# Minibinder design against 8-amino-7-oxononanoate synthase

The starting design is an 88-residue minibinder aimed at bacterial 8-amino-7-oxononanoate synthase. All structures and binding effects here, however plausible, are computed rather than measured.

Target: MTPSNAAASLAALRQMRSEPELFERLHRHSRFFLTQAVEAGLDTGDSCDTPVIPCIVGDSIKTLKLSNALLARGINVNPILYPAVPEDQARLRFFVTSCHTEDQIRYTVKTTAEELALLEEGH

Starting binder: SIDFKNMTFKELKELAKAFIAAAKQEDWDVKYDKANHVYTLTADTGAMVTIAYTLVDGEIKAVAIMLDGEVEGTADENDNRIFNSINQ

Predicted structure:
Amino acid sequence: MTPSNAAASLAALRQMRSEPELFERLHRHSRFFLTQAVEAGLDTGDSCDTPVIPCIVGDSIKTLKLSNALLARGINVNPILYPAVPEDQARLRFFVTSCHTEDQIRYTVKTTAEELALLEEGH
Amino acid sequence: SIDFKNMTFKELKELAKAFIAAAKQEDWDVKYDKANHVYTLTADTGAMVTIAYTLVDGEIKAVAIMLDGEVEGTADENDNRIFNSINQ
């Protein structure tokens, strides 16, 4: 690790800490996403309080089909497949950002659950 | 300031390691989600750095760094920008 990286990372952390009220929305939206996903029956693994939330599908081909279906509906989420995860643990990994709205989160979760249900029916 | 958009995969990996070390030095809460390969570095004020890895056989093949919910830098081992976002 270079001295410039150490200095830059420390400076960034200290600046972020000094501006606390700007970021509460991310924590709230991450929790909202997780709640919506669990209520919709999506498998979020052991996720708790992180803005990176998985949707575990299991089958790699089904995961790819889900990713493509979501992209066609305006949701850009990359699949994580074997060998990055075990073959039966393929998943999508959603990044919730501060720019997302509750309506975008609802749309994303509802659309994911809908498309996954269609794939589970064999289509 | 950090110039995330011009960083290679190797540089982002080293910077991610630096963020984790700095967070520990500054007594931020450092959590690692082993199942999803995600570090969360959280200040007592709620400020948060998120570092998401993709691992293959213990090797980092992709990295994403988020500062307070903004994706600042992403790269895979071929320096392609990886983008995992809800709604464009």

The binder's first helix lies along the target's N-terminal helix, with binder F19 against target A12 and L13, and binder E26 forming a salt bridge with target R14. The binder's sheet covers target M16, P51 and F95. Each trial is compared with the reference, the best design so far.

## Trial 1: I82R

From what the model says, I82R likely has no real effect on binding. The binder's loop isoleucine only grazes target N78, whereas arginine hydrogen-bonds to target N76 and N78. The new bonds bring no evident gain, and the swap is dropped.

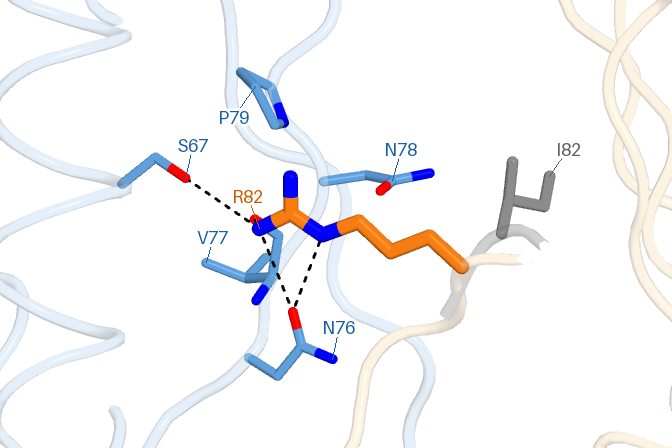
I82R near target N76 and N78, with the old side chain gray, the new one orange and target residues blue. Throughout, dashed lines are the polar contacts of just the one model drawn; the text counts only contacts that most of the models share.

## Trial 2: E26N

With E26N, the predicted affinity falls. Shorter and uncharged, asparagine loses the salt bridge to target R14 and the backbone hydrogen bond to target R17, and only brushes target L10. This helix position probably needs glutamate's reach and charge, so it stays.

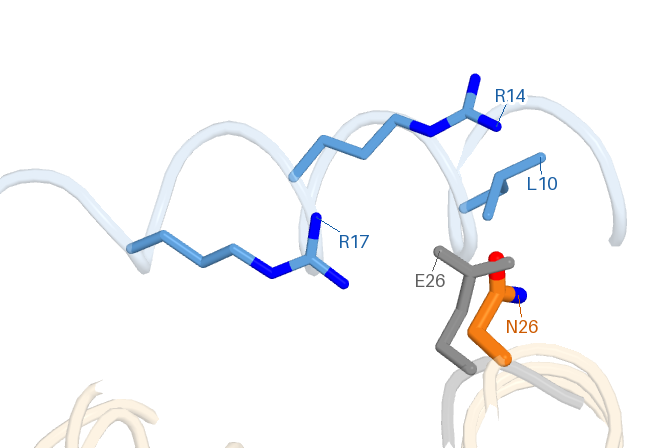
E26N with target L10, R14 and R17.

## Trial 3: A62E

What A62E does to modelled binding is improve it. The alanine, in the binder's fourth strand, has no lasting target contact, while glutamate comes just within reach of target I80 and R93. An acid near that arginine may be favorable, although no salt bridge appears. This design becomes the reference.

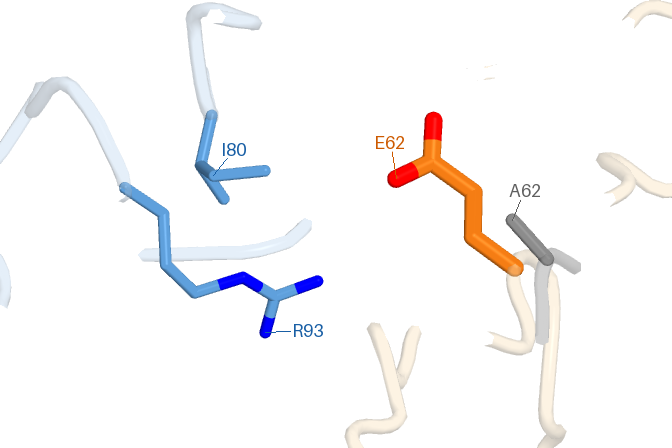
A62E with target I80 and R93.

## Trial 4: Y53I

For Y53I, no effect on affinity is expected. This third-strand position hydrogen-bonds to target R93 through its backbone, which isoleucine does equally well. The ring seems dispensable, but the reference is unchanged.

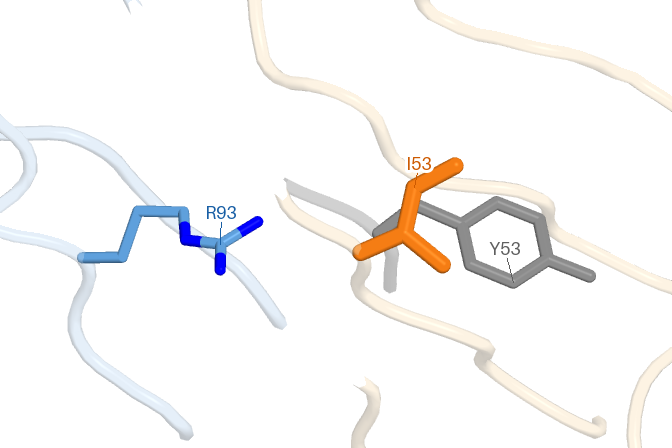
Y53I with target R93.

## Trial 5: E70Y+S85T

Put simply, E70Y+S85T is predicted to leave the binder sticking much as before. In the fifth strand, tyrosine trades glutamate's hydrogen bond to target S98 for contact with target L22, S98 and C99. Threonine keeps the serine's backbone pairing with target N76. Neither swap is kept.

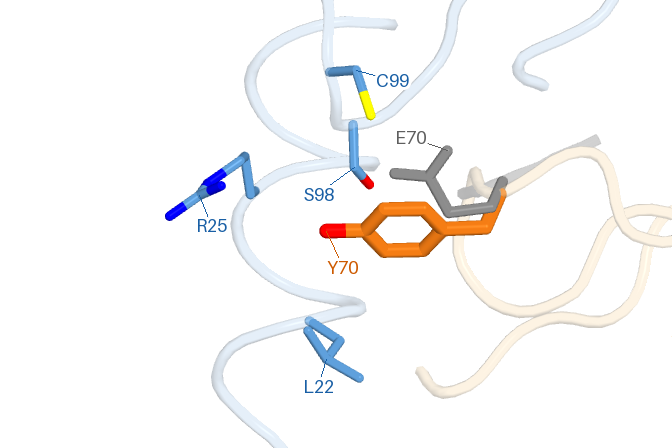
E70Y with target L22, R25, S98 and C99.

## Trial 6: T45N

The computed effect of T45N on binding is strongly unfavorable. The loop threonine rests against target R17 and P20. Asparagine still meets target R17 and bonds to the backbone of target R14, but loses the proline contact, and the binder's first helix rearranges its contacts. Threonine's compact, branched shape may fit this spot better, and it is retained.

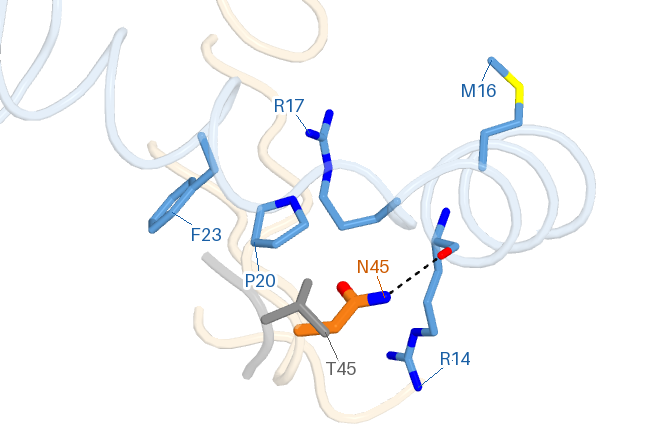
T45N with target R14, R17 and P20.

## Trial 7: L55E

According to the model, L55E likely enhances binding. The third-strand leucine skims target P83 and A84, and glutamate skims only the latter. Elsewhere, binder A35 gains a backbone hydrogen bond to target R91, but the local contacts do not explain the improvement. The new reference carries A62E+L55E.

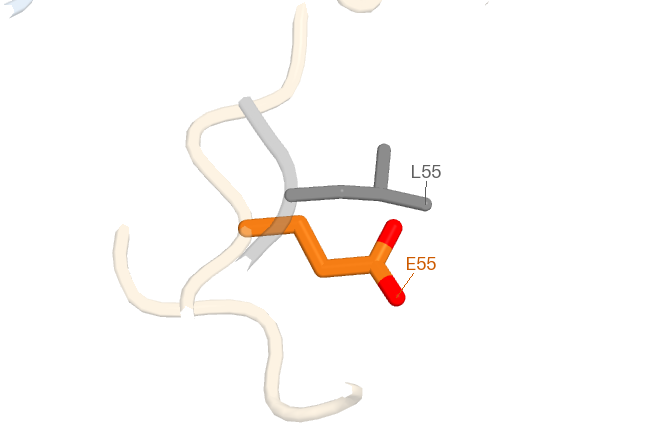
L55E, with no target residue close enough to be drawn.

## Trial 8: A18L+M48Y

With A18L+M48Y, the binder's computed affinity drops. In the first helix, leucine meets target N5 and A6, where alanine meets target M1 and N5. In the third strand, tyrosine adds target L26 and H27 to methionine's contact with target P51, while binder A22 loses target S9 and L13. Added bulk may disturb the fit, but this pair cannot show which swap is responsible. Both are dropped.

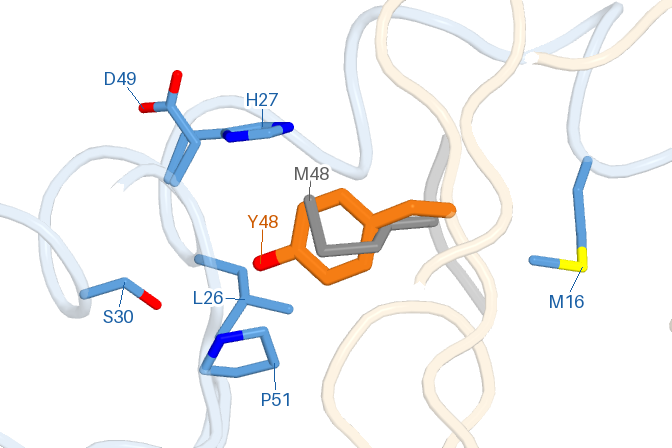
M48Y with target L26, H27 and P51.

## Trial 9: G46P

What G46P does to predicted binding is reduce it sharply. Glycine, at the start of the third strand, makes a backbone hydrogen bond to target H27. With proline the whole pose shifts, and the residue sits against target M16 and R17, bonding to the backbone of target S18. Proline has a constrained backbone and no amide hydrogen, so it probably cannot support the original arrangement. Glycine stays.

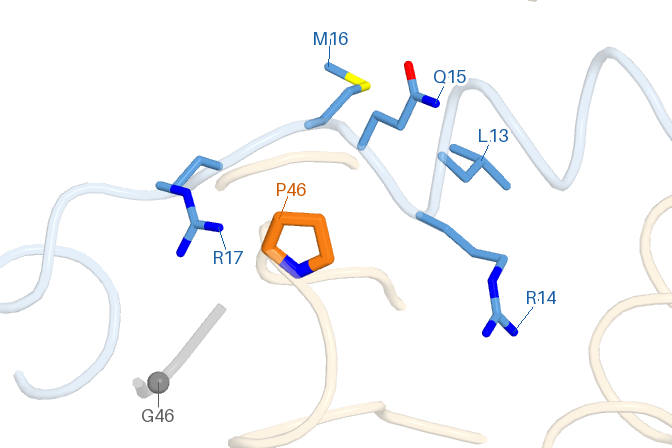
G46P near target M16 and R17, with the old binder laid onto the new pose.

## Trial 10: G69I

The expected effect of G69I on affinity is negligible. The loop glycine lies loosely beside target L26 and V96 through S98. Isoleucine makes a backbone hydrogen bond to target T97 and touches target C99, but neighboring binder D68 loses target M16 and F23. These changes may cancel, and the reference stands.

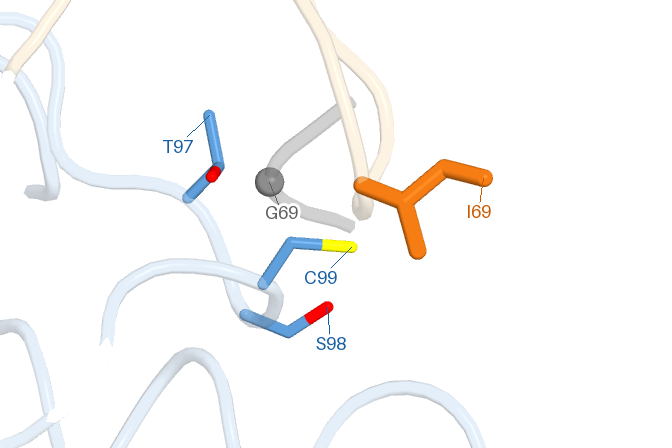
G69I near target T97, S98 and C99, with the old binder laid onto the new pose.

## Trial 11: Y53K+N84L

In short, Y53K+N84L leaves the binder sticking about as tightly in the model. Lysine preserves the backbone bond to target R93, again suggesting that this side chain matters little. Leucine keeps the loop's contact with target F95 but gives up asparagine's bonds to the backbone of target N78 and R93, which appear nonessential here. Neither swap is carried forward.

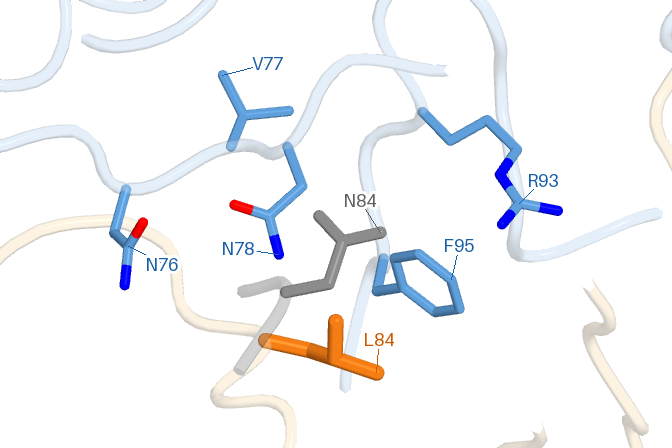
N84L with target N78, R93 and F95.

## Trial 12: M48Y

On its own, M48Y has an unfavorable predicted effect on binding. Tyrosine again reaches target L26 and H27 as well as P51, while binder A22 loses target L13 and binder N84 loses its bond to target R93. The rigid ring may fit less well than flexible methionine, which stays. This swap could account for the result of trial 8, leaving the effect of A18L unknown.

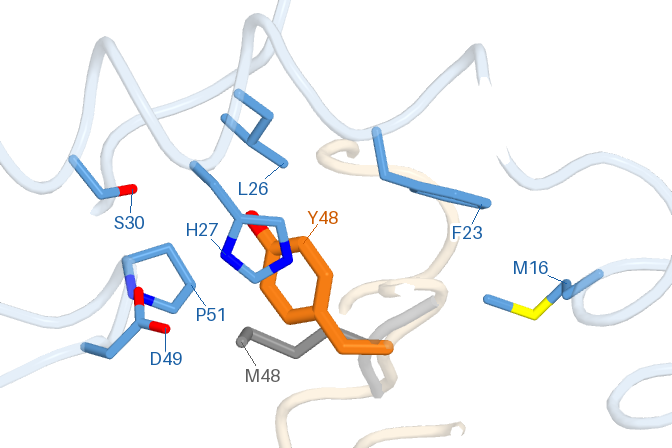
M48Y with target F23, L26, H27 and P51.

## Trial 13: L67N

The model indicates that L67N likely diminishes binding. Both side chains touch target M16 from the fourth strand, but a polar amide is probably a poorer partner for methionine than leucine is. The swap is dropped.

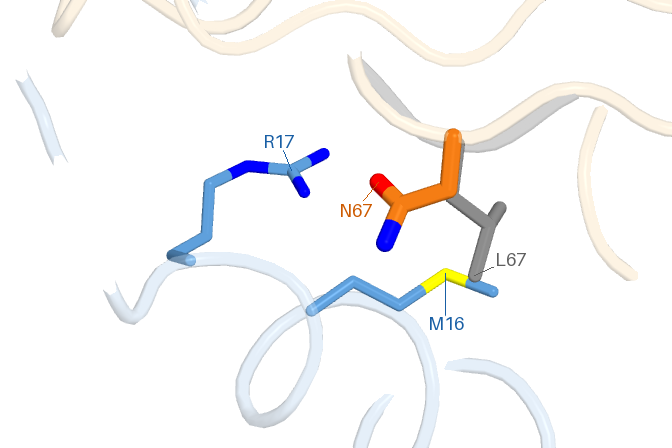
L67N with target M16 and R17.

## Trial 14: V38L

With V38L, the modelled affinity stays about where it was. Either hydrophobic side chain in the second strand rests on target V52, and the extra carbon adds no new contact. The reference keeps valine.

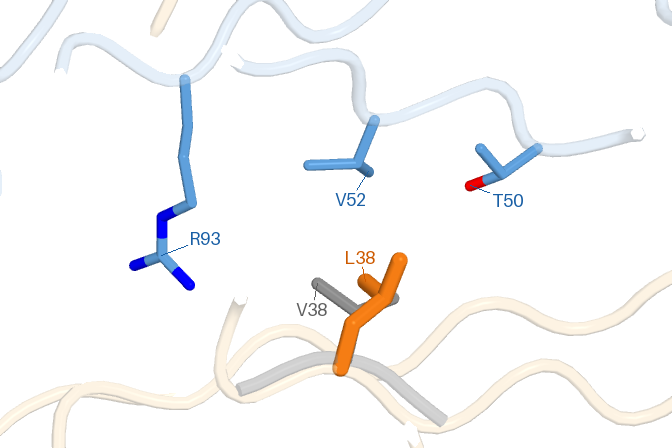
V38L with target T50, V52 and R93.

## Trial 15: I2V+L67F

What I2V+L67F does to binding, as computed, is weaken it. Near the binder's N-terminus, the shorter valine loses isoleucine's contact with target A8. Phenylalanine loses leucine's contact with target M16, suggesting that shape matters there as well as hydrophobicity. Either loss could be responsible, and neither swap is kept.

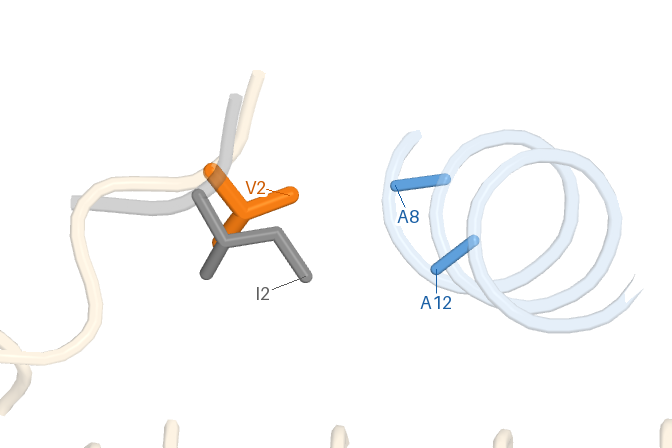
I2V with target A8 and A12.

## Trial 16: D68R+I82R

The predicted effect of D68R+I82R on affinity is beneficial. Binder R68 keeps the aspartate's contacts with target M16 and F23 but loses target L22. Arginine's long aliphatic stem may suit that hydrophobic patch. Binder R82 grazes target N78, where isoleucine has no lasting contact. I82R alone makes little difference in trial 1, but on another background, so neither swap can take sole credit. Both are kept.

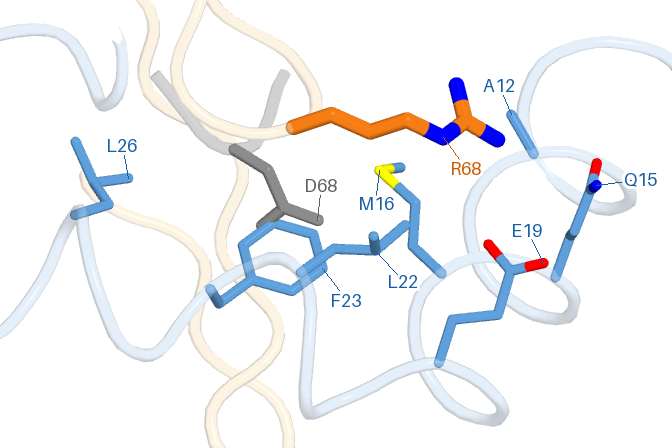
D68R with target M16, E19, L22 and F23.

## What the predictions favor for this target

The best design carries L55E+A62E+D68R+I82R. It is predicted to bind far better than the start, and its interface is modelled with confidence.

Final binder: SIDFKNMTFKELKELAKAFIAAAKQEDWDVKYDKANHVYTLTADTGAMVTIAYTEVDGEIKEVAIMLRGEVEGTADENDNRRFNSINQ

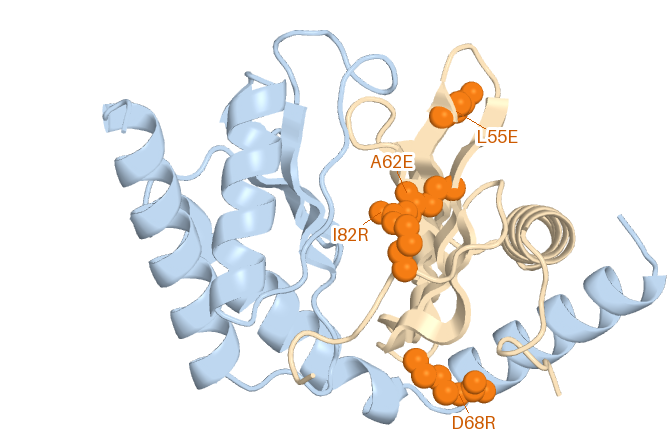
The final complex, with the target pale blue, the binder pale orange and the side chains that differ from the start as orange spheres.

The predictions favor a hydrophobic core of contacts: binder F19 against target A12 and L13, leucine at binder position 67 against target M16, and methionine at binder position 48 against target P51. Binder A52, A64 and M66 cover target F95, though these positions are untested. Around this core, the models prefer glutamate at binder position 26 for target R14, and threonine and glycine at binder positions 45 and 46.

The predicted gains come from charged side chains at the margins: glutamates at binder positions 55 and 62, and arginines introduced together at 68 and 82. Binder positions 38, 53 and 69 tolerate the swaps tried. The changes to avoid are asparagine at binder position 26, 45 or 67, proline at 46, tyrosine at 48, and the pair I2V+L67F. Extra contacts alone do not reliably improve predicted binding.